# Reading a minibinder's interface with ribonuclease VapC44

The target was the bacterial ribonuclease VapC44.

Target sequence: MRALLDVNVLLALLDRDHVDHERARAWITGQIERGWASCAITQNGFVRVISQPRYPSPISVAHAIDLLARATHTRYHEFWSCTVSILDSKVIDRSRLHSPKQVTDAYLLALAVAHDGRFVTFDQSIALTAVPGATKQHLATL

Starting minibinder: MSLREEILKAFDEVQESIKGSFSDVLEILINAEAKPFLDIAEDQVEFLEGKAKSKKSKKKLEKLKKLVEKYKKEIQ

Folding the sequences together gives this model.
Amino acid sequence: MRALLDVNVLLALLDRDHVDHERARAWITGQIERGWASCAITQNGFVRVISQPRYPSPISVAHAIDLLARATHTRYHEFWSCTVSILDSKVIDRSRLHSPKQVTDAYLLALAVAHDGRFVTFDQSIALTAVPGATKQHLATL
Amino acid sequence: MSLREEILKAFDEVQESIKGSFSDVLEILINAEAKPFLDIAEDQVEFLEGKAKSKKSKKKLEKLKKLVEKYKKEIQ
């Protein structure tokens, strides 16, 4: 299953000074032939986070865009258009979302389900029940 | 120095002629199986062909392409 990488995984992979760099590298080394994915939300999220003044050793927005463009230029990467909507009750069960911090993670999990892939994140608190089509196979936590 | 390490060094030289250093996709995957390493090296050469404008960077890119072709033949 192709892996939609959360922003925190992209940060760990693409910043060699990141505390989780070696964990992320080890994981992707064993998984690369299954492919990986990004979407507008994860691409924009990566660029915004790594360019924040408070990020450890931040880089410019232009540099972050160039870095991600280079990283995605491989036959193992696929761009996923955001084809699902959090407003669709068949995609997202809003009764299972209890905080603003869950919104993006639930969306990305739903997007992975729509592509028969998996959402990959360091966040241990992803609510599978918020996405009616999701099972354990659609989520990998590092 | 292994051929993969020579390829990484040649990538670094092209990258420095264009931009500053951050983790490279090939450095991330230095321990991957031969097929995905070669596939990504070829894809990254294609990306760099679109970026290398000076004679100096084009010369470094030709050296890199020769190393990648040598590696391709070695693993066949």

All structures and binding effects here were predicted by computation, and none was measured in an experiment.

## Helix 1, helix 2 and the loop between them

The first mutant was K19T, in binder helix 1, where Lys19 had no lasting contact with the target. It was predicted to bind more tightly than the starting design. Thr19 made no lasting contact either, and binder Glu46 lost a hydrogen bond to target His73, so the contacts did not explain the gain. This mutant became the parent, meaning the best design so far and the background for the next substitution.

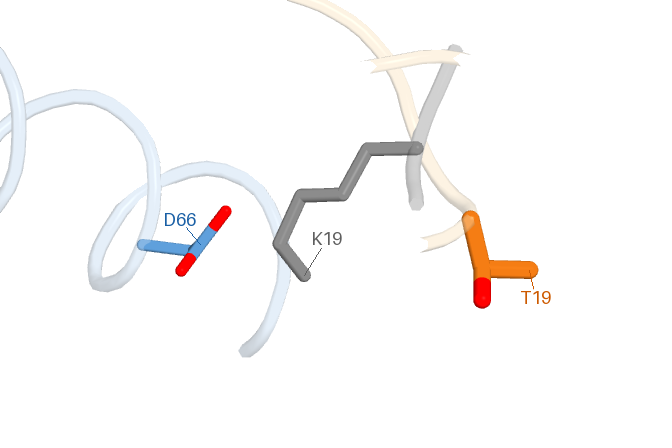
K19T near target Asp66, with the old side chain in gray, the new one in orange and target residues in blue. These views use one predicted model apiece and draw its polar contacts as dashes; some don't hold up in repeat predictions, and the text doesn't count them.

S21T+L29Y changed loop residue Ser21, which had no stable partner, and Leu29 in helix 2, which lay against target Ile28, Thr29 and Ile32. The computed verdict was a gain, and both substitutions were kept. Thr21 reached target His63, while Tyr29 stayed against the two isoleucines. Elsewhere, binder Val25 met target Arg70, binder Glu27 paired with target Arg25, and binder Phe22 left target Leu67. An aromatic ring may suit the isoleucine patch, but neither substitution was tested alone, so the credit could not be divided.

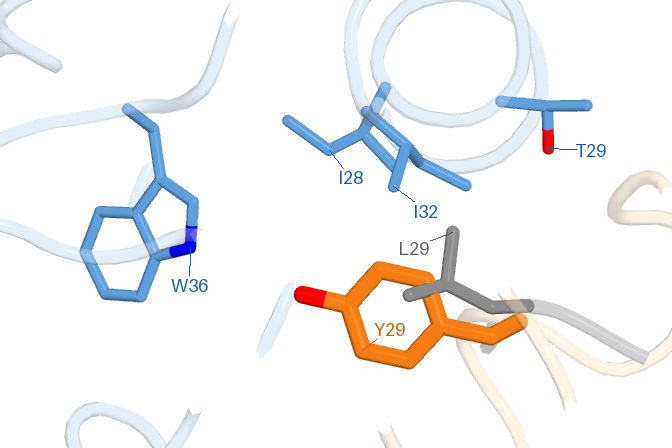
L29Y with target Ile28, Thr29, Ile32 and Trp36.

## Around target Arg75 and Arg70

E42L replaced a helix 3 glutamate that formed a salt bridge with target Arg75. Predicted affinity sank far below the parent's. No reliable binding pose emerged, so there were no new contacts to inspect. Leucine cannot pair with arginine's positive charge, which suggested that the salt bridge mattered. Glu42 stayed.

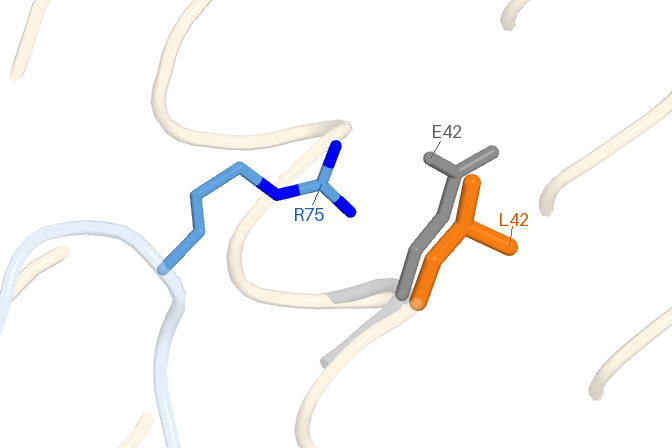
E42L with target Arg75.

V25M lengthened a helix 2 side chain that rested against target Arg70 and Ala71. Binding was expected to be much weaker, and Val25 was retained. Met25 reached target Leu13 and Leu14 instead, and the binder shifted. Binder Thr19 and Thr21 picked up contacts with target Leu67, but binder Ile28 lost target Leu13 and binder Tyr29 lost target Ile28. Compact valine probably let the helix settle in a way that the longer methionine did not.

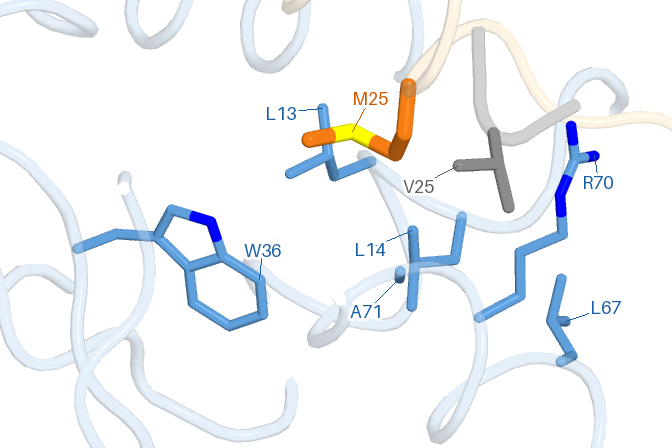
V25M among target Leu13, Leu14, Trp36, Leu67, Arg70 and Ala71.

Q15E put a charge on helix 1, where neutral Gln15 leaned on target Arg70. The prediction was an improvement on the parent. Glu15 kept that contact and added a salt bridge to the same arginine. Glutamate has nearly the shape of glutamine, so it likely added attraction without disturbing the fit. Q15E joined K19T+S21T+L29Y in the parent.

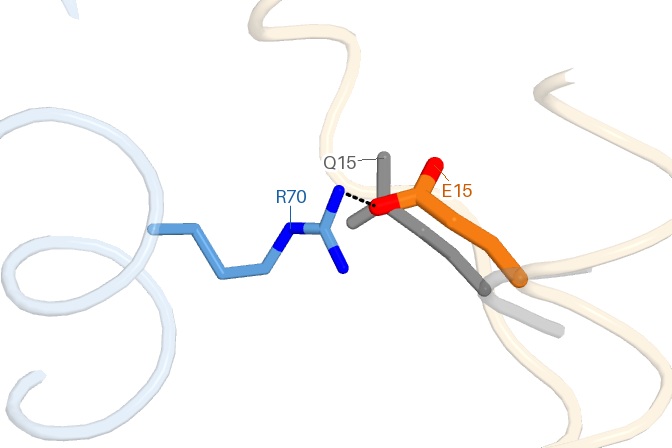
Q15E with target Arg70.

## Helix 3 and the target's His73 to Tyr76 loop

D43Q altered a helix 3 aspartate that sat against target Thr74 and Arg75. Asp43 hydrogen-bonded to the threonine and to the arginine's backbone, and formed a salt bridge with the arginine's side chain. The sequence containing D43Q was predicted to bind far more loosely and was dropped. Gln43 kept the hydrogen bonds and even added a backbone one to target His73, but the salt bridge was gone, and binder Asp39 lost part of its hold on target Arg75. Hydrogen bonds apparently could not stand in for a short, negatively charged side chain.

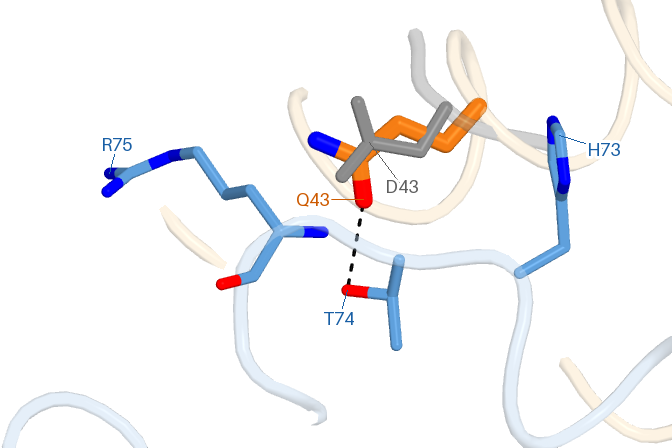
D43Q with target His73, Thr74 and Arg75.

Y29M+D43W changed that same aspartate together with binder Tyr29, which covered target Ile28 and Ile32. The modelled verdict was a large loss, leaving the parent as it was. The binder could not be placed reliably on the target. Putting a bulky, neutral tryptophan into Asp43's polar network was a plausible cause, given D43Q, although Met29 may also have contributed.

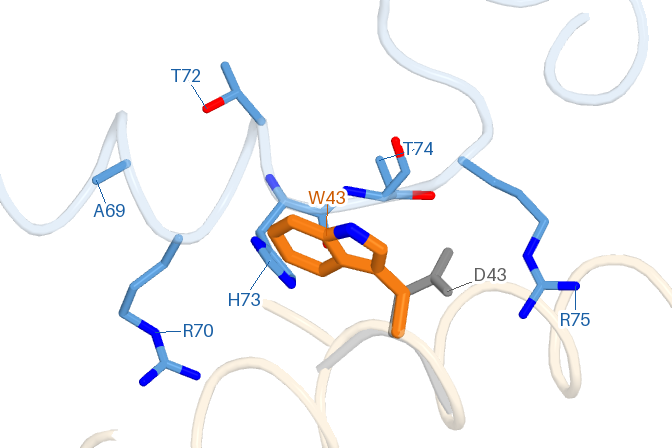
D43W, with the mutant laid onto the parent's pose, beside target Ala69, Arg70, Thr72, His73, Thr74 and Arg75.

E46V, a turn farther along helix 3, replaced a glutamate that only grazed target His73 in the parent. Predicted affinity stayed about level, and the substitution was not adopted. Val46 also just brushed the histidine, while binder Asp43 lost its hydrogen bond to target Thr74. Position 46 seemed too peripheral for the choice between these side chains to matter much.

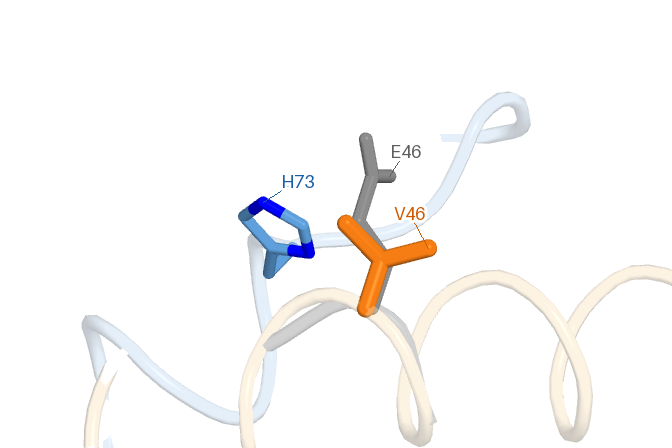
E46V with target His73.

D39Q+F47L changed two helix 3 residues. Asp39 lay against target Arg75 and Tyr76, with hydrogen bonds to both and a salt bridge to the arginine, while Phe47 covered target Ala69, Arg70 and His73. There was reason to expect much weaker binding, so the pair was set aside. Neither Gln39 nor Leu47 kept a stable contact with the target. Losing the charge at one site or the broad ring at the other could each have been costly, and this mutant could not separate them.

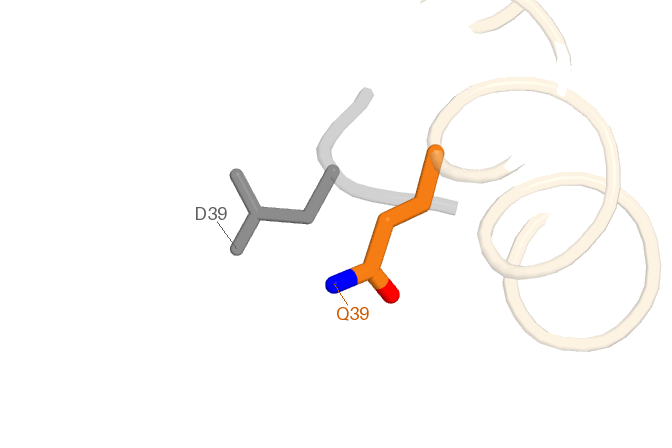
D39Q, with the parent laid onto the mutant's pose and no target residue near enough to draw.

I40F enlarged a helix 3 residue that nestled against target Ile32 and Tyr76. It came out as a predicted step back from the parent, which kept Ile40. Phe40 touched target Thr74 in place of both former partners, and binder Asp39 lost its backbone hydrogen bond to target Arg75. Both side chains are hydrophobic, so the likely problem was shape: the rigid ring may not have fitted where the branched isoleucine did.

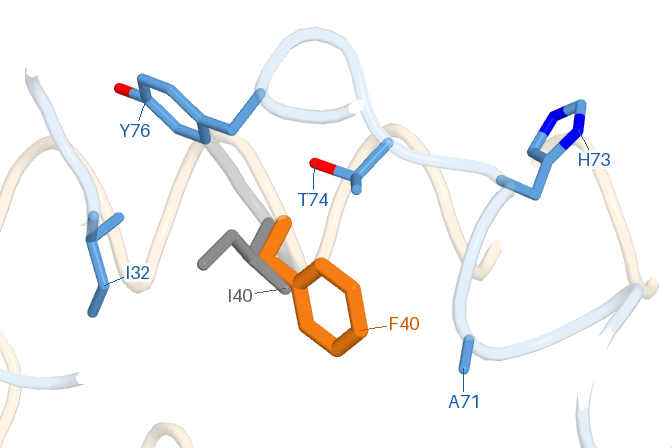
I40F with target Ile32, Ala71, His73, Thr74 and Tyr76.

## Helices 2 and 3 and their connecting loop

I28D put an acid in helix 2, where the binder's Ile28 touched target Leu13 and Arg25. This sequence was predicted to bind more loosely and was not carried forward. Asp28 still touched both residues and added a backbone hydrogen bond to target Thr29, while binder Asp39 lost its backbone bond to target Arg75. No salt bridge formed between Asp28 and target Arg25, so there was probably little to repay the cost of placing a charge against a leucine.

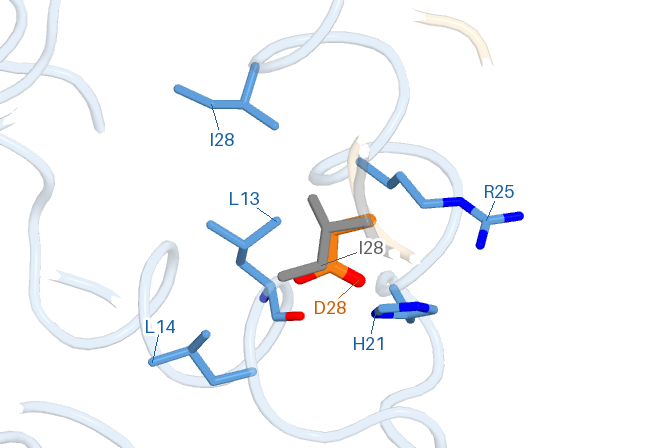
Binder substitution I28D with target Leu13, Leu14, His21, Arg25 and Ile28.

A32M+Q44I combined changes in the loop and helix 3. Ala32 rested on target Thr29, and Gln44 hydrogen-bonded to the backbone of target Arg70 and His73, as well as to the arginine's side chain. The computed verdict was a large loss, and neither substitution was kept. Met32 extended to target Ile32, but binder Tyr29 lost contact with that residue, and Ile44 merely skimmed target His73. Isoleucine's side chain cannot make hydrogen bonds, which offered one explanation, and crowding by methionine offered another.

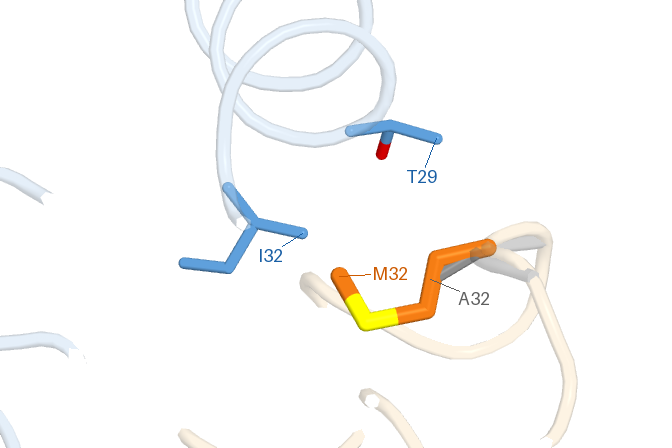
A32M with target Thr29 and Ile32.

Q44E changed that glutamine alone, placing a charge where it bonded to target Arg70 and His73. Predicted affinity fell far below the parent's, so Gln44 stayed. Glu44 hardly engaged either residue, and binder Val25 and Ile40 lost contact with target Arg70 and Ile32, respectively. Glutamine's amide can donate hydrogen bonds to backbone carbonyls, whereas a charged glutamate cannot. That probably explained why the same swap helped at position 15, where no such bonds were at stake, and hurt here.

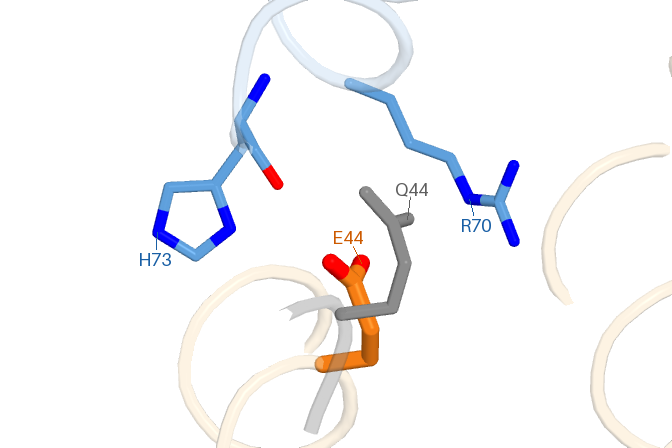
Q44E with target Arg70 and His73.

D39E+D43S changed both helix 3 aspartates, which shared target Arg75 as a salt bridge partner and hydrogen-bonded to target Tyr76 and Thr74, respectively. Binding was expected to be much weaker, and the parent stood. Glu39 still lay against target Arg75 and Tyr76 but made no polar bonds, and Ser43 touched only target His73. Binder Glu42 lost its salt bridge too. Keeping a charge at position 39 was thus not enough in this pair, perhaps because the acids around the arginine depended on one another's placement.

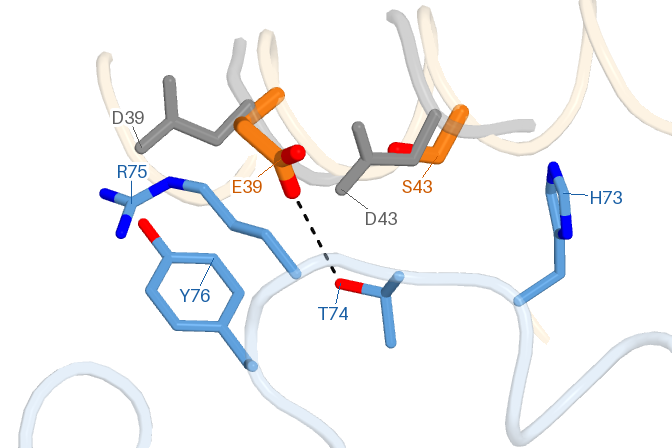
D39E+D43S with target His73, Thr74, Arg75 and Tyr76.

E33Y replaced the binder's Glu33, a loop residue without a consistent target contact. The prediction showed essentially no change from the parent, which was retained. Tyr33 only grazed the target's own Glu33. Binder Ile28 gained a backbone hydrogen bond to target Thr29, and binder Asp43 lost its bond to target Thr74. The ring probably buried too little surface to matter.

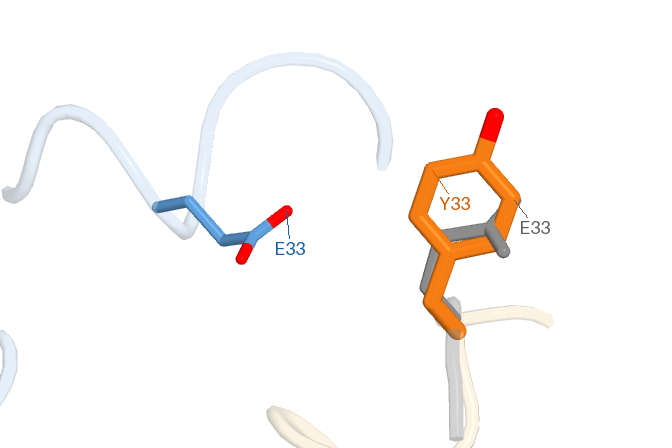
Binder substitution E33Y with target Glu33.

## Helices 1 and 3 facing the target's arginines

E15D+D43Y shortened Glu15, which lay against target Arg70 and paired with its charge, and replaced Asp43, the partner of target Thr74 and Arg75. The mutant was predicted to bind far more loosely and was not kept. Asp15 preserved the salt bridge but lost the packing. Tyr43 lay across target His73, Thr74 and Arg75 without the aspartate's polar bonds, and binder Glu42 lost its salt bridge. The result matched those of the other mutants lacking Asp43, though a cost from E15D could not be excluded.

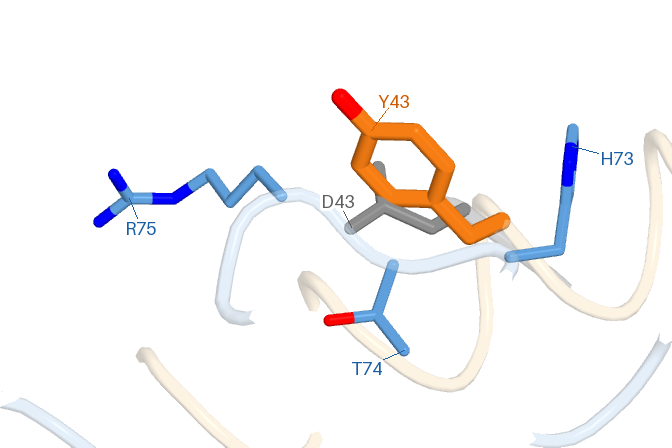
D43Y with target His73, Thr74 and Arg75.

## The whole interface

The best design carried Q15E+K19T+S21T+L29Y and was predicted to bind far better than the start.

Final sequence: MSLREEILKAFDEVEESITGTFSDVLEIYINAEAKPFLDIAEDQVEFLEGKAKSKKSKKKLEKLKKLVEKYKKEIQ

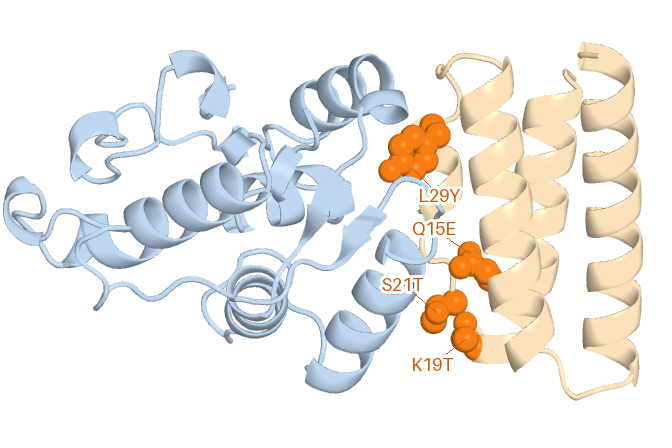
The final complex, with the target in pale blue, the binder in pale orange and the side chains that differ from the start as orange spheres.

The predictions favored a binder that met target Arg75 with a cluster of acids: Asp39, Glu42 and Asp43. Single substitutions supported the last two directly, while Asp39 was changed only in pairs. Near target Arg70, they favored glutamate at binder position 15 but the hydrogen bond donor glutamine at position 44.

For hydrophobic contacts, they favored branched aliphatic side chains at binder Val25, Ile28 and Ile40. The rings of binder Tyr29 and Phe47 also covered target surface, although neither was tested alone. Binder Thr19 helped for reasons the contacts did not reveal, and binder positions 33 and 46 were indifferent to the substitutions tried.

By these predictions, the things to avoid were removing charge from the acid cluster, enlarging the side chain at binder position 25 or 40, putting an acid at position 28, and giving up the hydrogen bonds that Gln44 made to the target's backbone.